# Side-chain swaps in an antibody Fv designed against HPr

The target is the phosphocarrier protein HPr from a Deltaproteobacteria bacterium: MIVEETFEIVNEKGMHARAAGKVVALAKQFESEIYLIKDGNAVDAKSILEMMTLAAAKGSKVTVRAEGRDAQTAVAAIGAVIEDKFGEEA

The starting binder is an antibody Fv with a heavy chain (HC) and a light chain (LC): VH: EVQLQQSGAELVRPGASVKLSCTTSGFTFTDYNIHWVKQRPEQGLEWIGRLDPYDGDTKYDPKFQGKATITVDTSSNTAYLHLSSLTSEDTAVYYCDGDNYLLMRSYWGPGTSVTVSS VL: DIVMTQSPSSLTVTTGEKVTMTCKSSQSLLLTISKANRLTWYQQKPGQSPKLLIYWGSFRASGVPDRFTGSGSGTDFTLSISGVQAEDLAVYYCQNYGRNTNTFGAGTKLELK

Predicted complex (target, then binder):
């Protein structure tokens, strides 16, 4: 099963190190392969080093793509984190 | 294994203050918000507030502003709840909850009983 | 401020029955793109601290039996237990949560006949 959804980065700091770390930690809970895709560039959501290369500032569009048994849940959970500003105030 | 330990029962007089502790292990302390929750005898749960140990940010329910203060000591993985100007309304069990909703995880302590009696 | 209203206040059932309880929020808890809701369900057995059951309105926490189902969206949420067992005797709380807003419902008490 392959599931994709596109989210906008809405927090002031964007996908900085702490935010990326939260996504990586959450992504590792899923069996599915998970990628974040920006401007045609895909990074492994389970790799902090790759995630740090994404450079997703506020206003960026990022696609969360998952492939596997739990792909639907994985995209929904990671998407919720993005929509909820990675738990940040602003 | 994740473990939260809370300090022992408190019997205090009206007007006094008390400091409750919650010591955590088995997870990275700065990755979890520390929430405090009040439950009066035979009553429901009331959220007091939370602290993010990463940056020290706090939020309180307006009902508890001036009553409660949440602090942490990151070197000992311990959170504290300070309650001031105690009245009989403060008689309750107080829970700490290490929460990371981003990881879909929440770990609760066993609660500390506070009894305010003259 | 968000008000969380749970109903019924108590349920009395026989083991093996299906039970349903509701939680209503005064404001929408929906994240419109992900379709997740800012709603958590807890179980509190007599003499115990609360235990997490459901995150995001419908995601079962680790170790929670699949007889527990969270559903609903926006302002109307349901916790269902298919085939109630004796160990399910507890008070169930819903909570709206987030970085800045947290409110519990008053709880639904589940009792056996």
């Amino acid at each position: 099963m392959i599931v994709e959804e596109t989210f906008e980065i809405v927090n002031e700091k964007g996908m900085h190190a702490r935010a990326a770390g939260k996504v990586v930690a959450l992504a590792k809970q899923f069996e599915s392969e998970i990628y974040l895709i920006k401007d045609g560039n895909a990074v492994d959501a389970k790799s902090i080093l790759e995630m740090m290369t994404l450079a997703a500032a506020k206003g960026s569009k990022v696609t969360v793509r998952a492939e596997g048994r739990d792909a639907q849940t994985a995209v929904a959970a990671i998407g919720a984190v993005i929509e909820d500003k990675f738990g940040e105030e602003a | 294994e994740v473990q939260l330990q809370q300090s022992g029962a408190e019997l205090v007089r009206p007007g006094a203050s008390v400091k409750l502790s919650c010591t955590t292990s088995g997870f990275t302390f700065t990755d979890y918000n520390i929430h405090w929750v009040k439950q009066r005898p035979e009553q429901g749960l009331e959220w007091i507030g939370r602290l993010d140990p990463y940056d020290g940010d706090t939020k309180y329910d307006p009902k508890f502003q001036g009553k409660a203060t949440i602090t942490v000591d990151t070197s000992s993985n311990t959170a504290y709840l300070h309650l001031s100007s105690l009245t009989s309304e403060d008689t309750a069990v107080y829970y700490c909850d290490g929460d990371n909703y981003l990881l879909m995880r929440s770990y609760w302590g066993p609660g500390t009983s506070v009894t305010v009696s003259s | 401020d968000i008000v969380m209203t749970q109903s019924p206040s108590s349920l009395t059932v026989t083991t093996g029955e299906k039970v349903t309880m509701t939680c209503k929020s005064s404001q929408s808890l929906l994240l419109t793109i992900s379709k997740a809701n800012r709603l958590t369900w807890y179980q509190q057995k007599p003499g115990q601290s609360p235990k997490l059951l459901i995150y995001w309105g419908s995601f079962r926490a680790s170790g929670v039996p699949d007889r527990f189902t969270g559903s609903g969206s926006g302002t109307d949420f349901t916790l269902s237990i298919s085939g109630v067992q004796a160990e399910d005797l507890a008070v169930y709380y819903c909570q709206n949560y987030g970085r800045n807003t947290n409110t519990f419902g008053a709880g639904t008490k589940l009792e056996l006949k």

Binder residues carry an HC or LC label, and all others belong to the target. Numbering runs sequentially along each chain, without an antibody scheme. Every structure here is a model, and every effect on binding is computed from such models rather than measured.

The site centres on the target helix that includes Thr73, Ala80, Glu83 and Asp84, and on the following loop, Phe86 to Glu89. The first two LC binding loops, CDR-L1 and CDR-L2, cover this helix. From the HC, CDR-H3 reaches Val81, Phe86 and the helical stretch around Ala25, while CDR-H2 meets Arg18. Each variant is made from, and compared with, the best design so far, called the baseline.

## HC Y54L + HC K59D + LC L31S

Scoring of this variant places its predicted binding far below the starting design's. Originally, HC Tyr54 lies against Arg18, HC Lys59 grazes Glu89, and LC Leu31 covers Ala80 and Glu83. The variant cannot be placed reliably on the target. Lost nonpolar cover and a new acid near Glu89 are both possible causes.

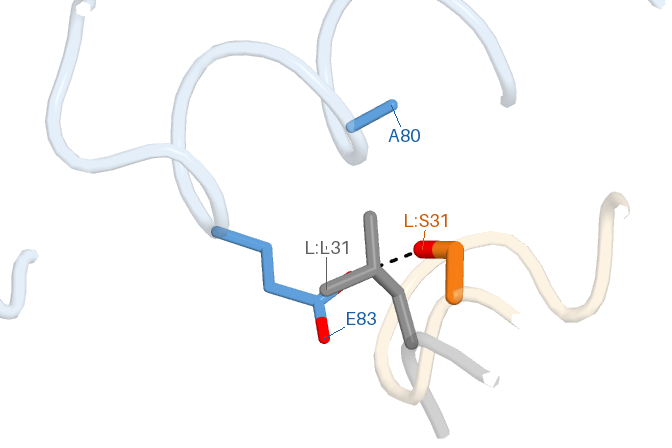
LC L31S beside target Ala80 and Glu83, with the old side chain gray, the new one orange and target residues blue. Dashes in these pictures mark polar contacts in a single prediction; some don't hold up in repeat predictions, and the text doesn't count them.

## LC A36L

The LC A36L variant is predicted to be better able to bind the target, and becomes the baseline. In CDR-L1, LC Ala36 only just reaches Ala80, whereas leucine rests on both Ala76 and Ala80. Alanines leave a helix face flat and nonpolar, so a longer hydrocarbon side chain probably fills the space above them. LC Ser34 also shifts contact from Gly79 to Ala76, and LC Asn100 loses its hydrogen bond to Glu89.

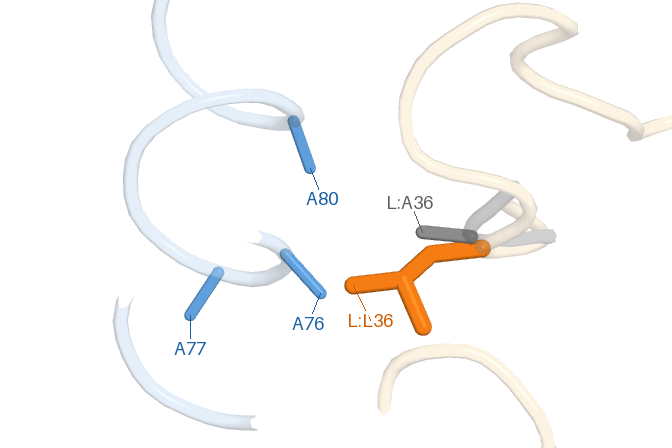
LC A36L with target Ala76, Ala77 and Ala80.

## HC L102K

Should HC L102K be adopted, the target is expected to be held far more weakly. HC Leu102 in CDR-H3 nestles against Lys22, Val81 and Phe86, and the lysine variant yields no trustworthy complex. A positive charge is probably costly to bury between hydrophobic residues and beside another lysine.

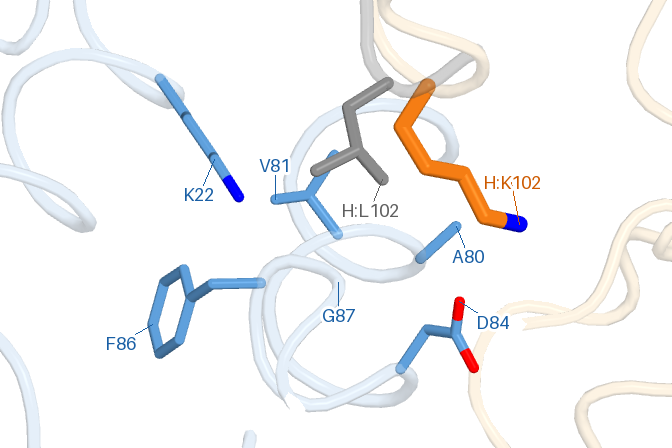
HC L102K among target Lys22, Val81, Asp84 and Phe86.

## HC D52W + HC L102E + LC F59K

The binder bearing these swaps is predicted to stick far worse than the baseline. They replace the HC Asp52 that forms a salt bridge with Arg18, the HC Leu102 beside Val81 and Phe86, and the LC Phe59 resting on Thr73. No dependable binding geometry emerges. Burying a charge at HC 102 may again hurt, but any of the swaps could be responsible.

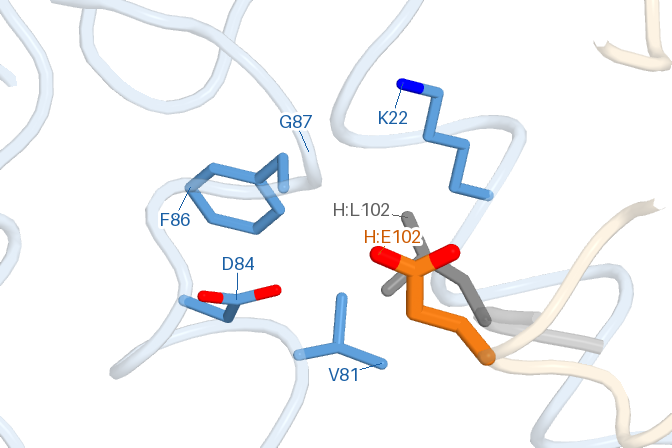
HC L102E near target Lys22, Val81 and Phe86, with the variant laid onto the earlier design's pose.

## LC I33K

Scoring puts LC I33K about level with the baseline in predicted binding, and it is not kept. LC Ile33 touches Glu5, Phe7 and Glu83. Lysine still lies along Glu5 and Phe7, keeps the backbone hydrogen bond to Glu83, and adds a salt bridge to Glu5. That gain may be offset by lost packing against Glu83 and between LC Ser34 and Ala76.

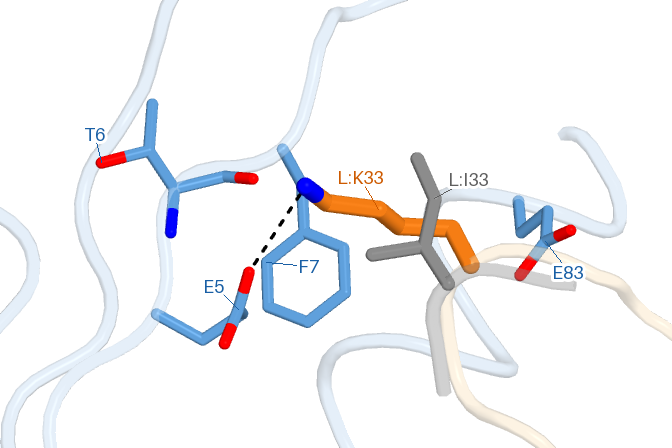
LC I33K with target Glu5, Phe7 and Glu83.

## LC W56I

LC W56I is predicted to leave the binder far less able to bind. LC Trp56 in CDR-L2 lies over Ala80, while isoleucine makes no lasting target contact. The smaller, branched side chain apparently cannot span the gap, so being hydrophobic is not enough. LC Arg99 also loses contact with Glu89.

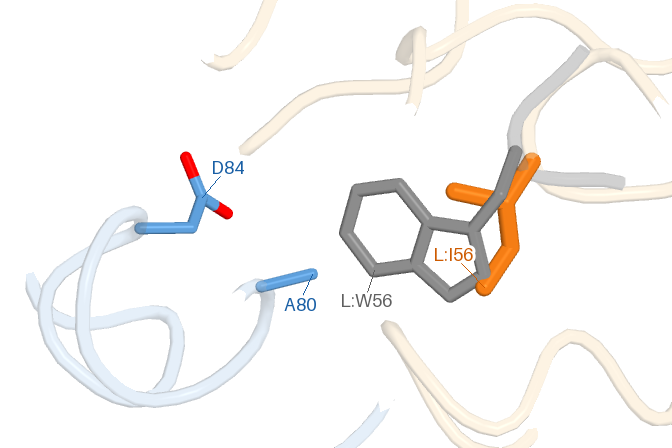
LC W56I with target Ala80 and Asp84.

## HC D57N + HC L102H + LC R99T

With these swaps, the target is expected to be held more tightly, and all three enter the baseline. HC Asn57 removes a negative charge close to Glu89, plausibly easing repulsion. HC His102 gives up leucine's contact with Lys22 but keeps Val81 and Phe86 and adds a hydrogen bond to Asp84. Unlike lysine or glutamate, histidine is readily neutral, which may suit this spot. LC Arg99 lies along Glu88 and Glu89, whereas threonine only brushes Glu89. No single swap can be given the credit.

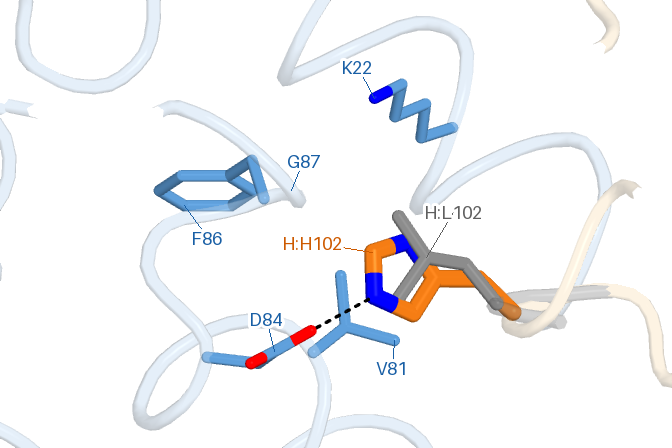
HC L102H among target Val81, Asp84 and Phe86.

## HC N33Y + HC S106D + LC I33K

The binder bearing this set is predicted to stick worse than the baseline. HC Tyr33 gains a hydrogen bond to the Gly87 backbone where asparagine has no stable contact, and LC Lys33 again pairs with Glu5. Neither serine nor aspartate at HC 106 engages the target. However, HC His102 now touches Lys22 and loses its hydrogen bond to Asp84, a shift that may outweigh the gains.

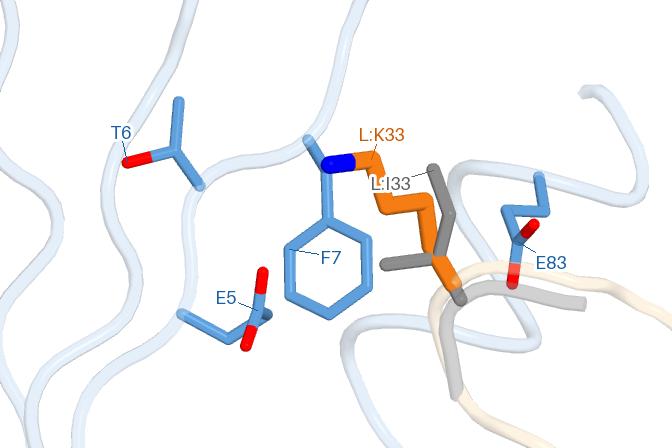
LC I33K beside target Glu5, Thr6, Phe7 and Glu83.

## HC M104G + LC T32E + LC I33K

Scoring places this variant's predicted binding above the baseline's, so it is carried forward. Glycine at HC 104 gives up methionine's faint contact with Gln29, and neighbouring HC Arg105 gains a hydrogen bond to that residue, perhaps because the loop can adjust. LC Glu32 keeps threonine's backbone hydrogen bond to Glu83. LC Lys33 adds the Glu5 salt bridge while retaining isoleucine's contacts. Since LC I33K alone makes little difference on an earlier baseline, the gain probably depends on its companions.

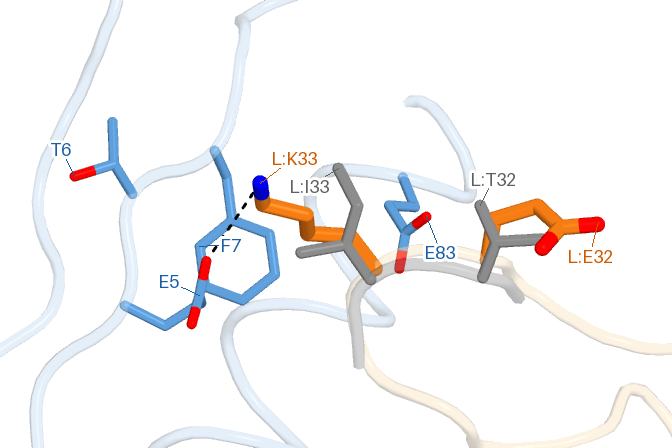
LC I33K and LC T32E with target Glu5, Phe7 and Glu83.

## LC F59H

The LC F59H variant is predicted to be less able to bind. LC Phe59 in CDR-L2 covers Thr73 and Ala77, and histidine holds on to neither. Its smaller, more polar ring seems a poor match for their methyl groups. Other contacts fade too, including LC Leu36 with Ala76 and HC Arg105 with Gln29.

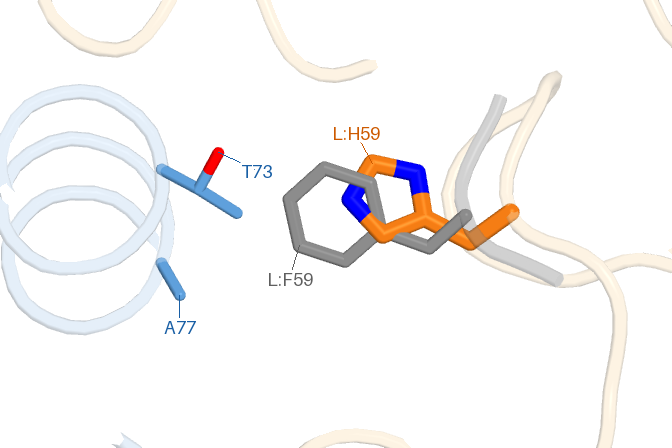
LC F59H with target Thr73 and Ala77.

## HC R105Q + LC S34D + LC N100L

Should these swaps be adopted, the predicted hold on the target is far weaker. In the baseline, HC Arg105 bonds to Gln29 and LC Asn100 skims Glu89. LC Ser34 sits against Ala76 and Ala80 and hydrogen-bonds to Glu83 through both backbone and side chain. The variant has no reliable placement. An aspartate facing Glu83 is a likely culprit, though it is not tested alone.

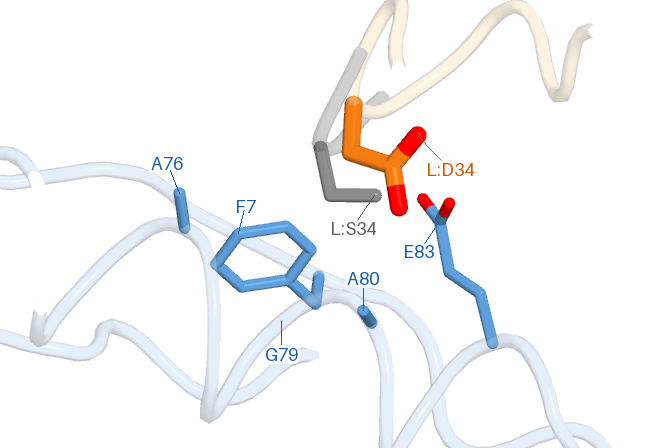
LC S34D with target Phe7, Ala76, Ala80 and Glu83.

## LC N100Y

The binder bearing LC N100Y is predicted to stick about as well as the baseline, which stays unchanged. LC Asn100 in CDR-L3 hardly reaches Glu89, and tyrosine finds no steady partner. This position appears to contribute little with either side chain.

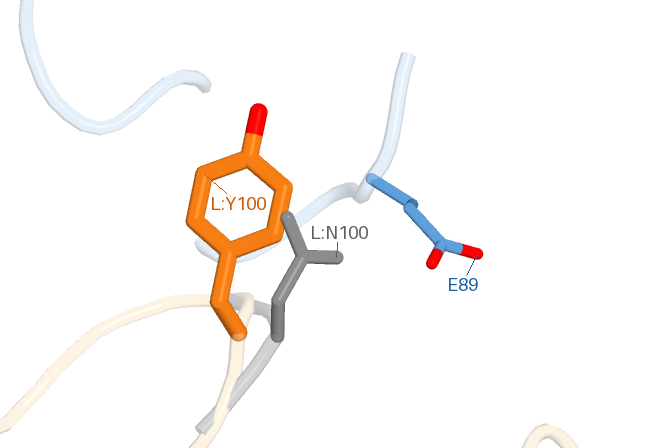
LC N100Y near target Glu89.

## HC T30A + HC Y54L + LC L31A

Scoring ranks this variant far below the baseline in predicted binding. HC Ala30 lacks the backbone hydrogen bond that threonine makes with Arg18, although leucine at HC 54 still touches that arginine. Trimming LC Leu31 to alanine uncovers Ala80 and leaves only a glancing contact with Glu83. HC His102 also loses Phe86, and HC Arg105 its bond to Gln29, so losses across the site probably add up.

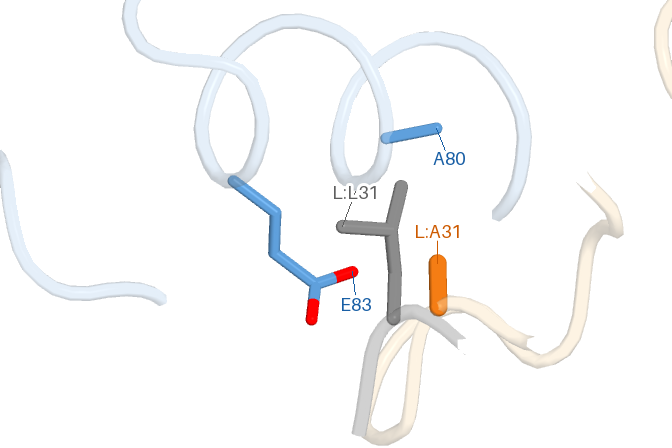
LC L31A with target Ala80 and Glu83.

## HC D52E

HC D52E is predicted to leave the binder far less able to bind. HC Asp52 in CDR-H2 forms a salt bridge with Arg18, but glutamate merely grazes Arg18 and Gly87. The HC Thr30 backbone bond to Arg18 disappears as well. The charge is unchanged, which suggests that one extra methylene group is enough to spoil the geometry around the arginine.

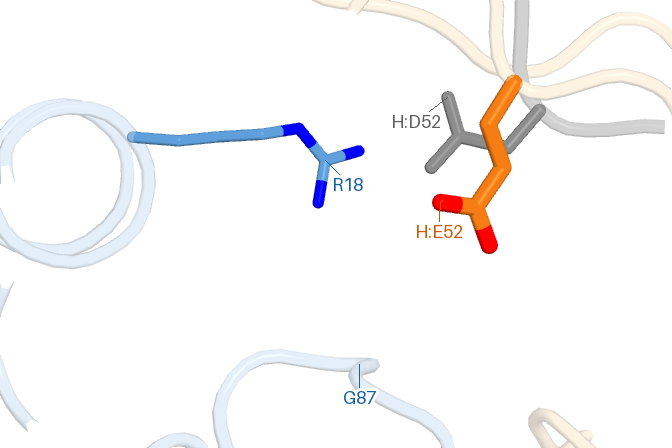
HC D52E with target Arg18 and Gly87.

## HC Y54L

With HC Y54L alone, the target is expected to be held more weakly. Both side chains contact Arg18, but with leucine the HC Thr30 backbone bond is lost. A flat aromatic ring may position the arginine better. The drop is smaller than for HC T30A + HC Y54L + LC L31A, implying that at least one of those alanine swaps adds harm.

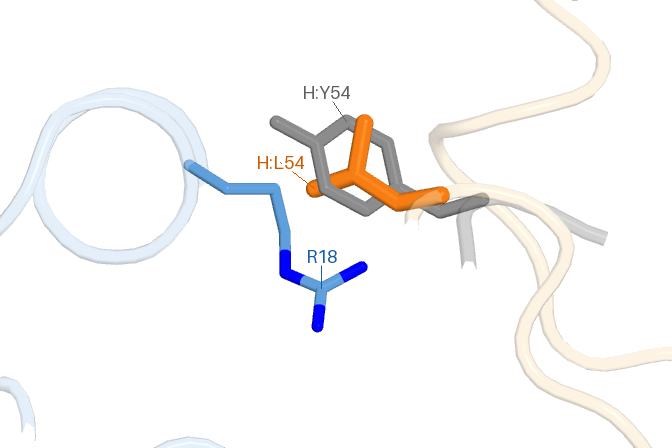
HC Y54L beside target Arg18.

## HC Y54K + LC S34N + LC L36K

The binder bearing these swaps is predicted to stick far worse than the baseline. Its placement is too uncertain to show new contacts, so only the old ones offer clues. HC Lys54 would bring a like charge to Arg18, LC Asn34 could crowd serine's bonds to Glu83, and LC Lys36 would put a charge over nonpolar Ala76 and Ala80.

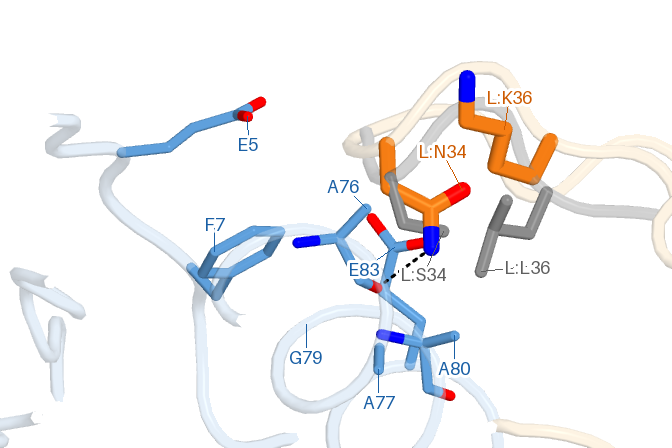
LC S34N and LC L36K with target Ala76, Ala80 and Glu83.

## HC T30Y + LC S34R + LC L36F

Scoring places this variant's predicted binding far below the baseline's. Each swap adds bulk at an existing contact: HC Thr30 at Arg18, and LC Ser34 and LC Leu36 at Ala76 and Ala80. Crowding is a reasonable guess, but no convincing complex is available to confirm it.

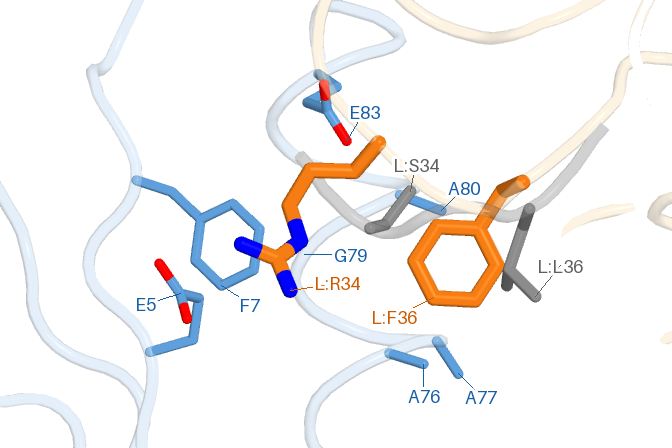
LC S34R and LC L36F near target Ala76, Ala80 and Glu83, with the variant laid onto the earlier design's pose.

## HC Y54R + HC R105Y + LC L31F

This variant is predicted to be far less able to bind, and it docks differently. HC Arg54 meets Lys22 and Ala25 instead of tyrosine's partner Arg18, and HC Tyr105 loses arginine's bond to Gln29. LC Phe31 keeps leucine's contacts with Ala80 and Glu83 and adds Ala76. Repulsion between HC Arg54 and Arg18 may contribute to the rearrangement.

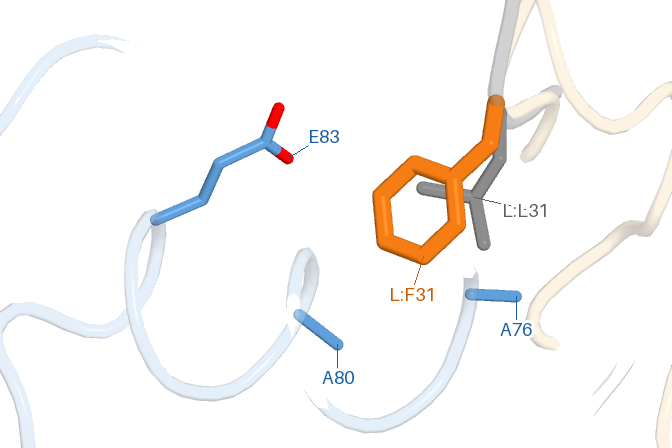
LC L31F with target Ala76, Ala80 and Glu83, with the old binder laid onto the new pose.

## The best design and what HPr wants

The best design carries HC D57N + HC L102H + HC M104G + LC T32E + LC I33K + LC A36L + LC R99T. It is predicted to bind far better than the start, and its interface is modelled with confidence.

Its sequence is: VH: EVQLQQSGAELVRPGASVKLSCTTSGFTFTDYNIHWVKQRPEQGLEWIGRLDPYDGNTKYDPKFQGKATITVDTSSNTAYLHLSSLTSEDTAVYYCDGDNYHLGRSYWGPGTSVTVSS VL: DIVMTQSPSSLTVTTGEKVTMTCKSSQSLLLEKSKLNRLTWYQQKPGQSPKLLIYWGSFRASGVPDRFTGSGSGTDFTLSISGVQAEDLAVYYCQNYGTNTNTFGAGTKLELK

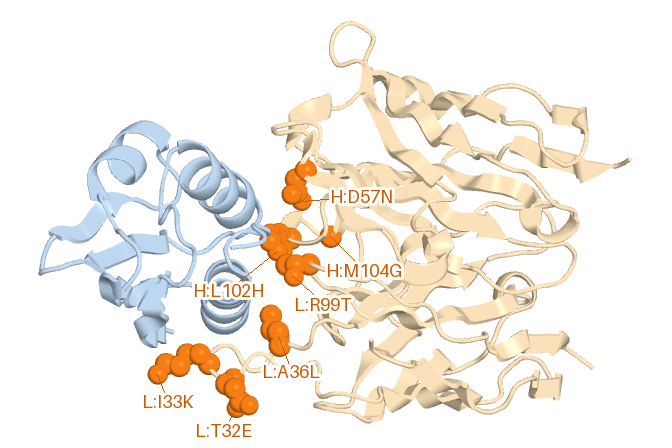
The whole final complex, with the target pale blue, the binder pale orange and side chains that differ from the start as orange spheres.

The predictions favor nonpolar cover for the helix face formed by Thr73, Ala76, Ala77 and Ala80. Single swaps support leucine at LC 36, tryptophan at LC 56 and phenylalanine at LC 59, while support for LC Leu31 comes only from combinations. The nearby acids take polar partners: Glu83 bonds to the CDR-L1 backbone and the small LC Ser34, and Asp84 to LC Arg38 and HC His102.

At Arg18, the predictions favor aspartate at HC 52 and tyrosine at HC 54. Beside Val81 and Phe86, they favor an HC 102 side chain that can pack without carrying a charge. Toward the edges, LC Lys33, HC Lys59 and HC Arg105 pair with Glu5, Glu89 and Gln29, though an added salt bridge need not improve predicted binding.

The models argue against a charge at HC 102, smaller side chains over the alanine-rich helix and, less certainly, bulk or charge at LC 34. Even a conservative swap can be costly in predicted binding where a contact depends on side-chain length, as it seems to at HC Asp52.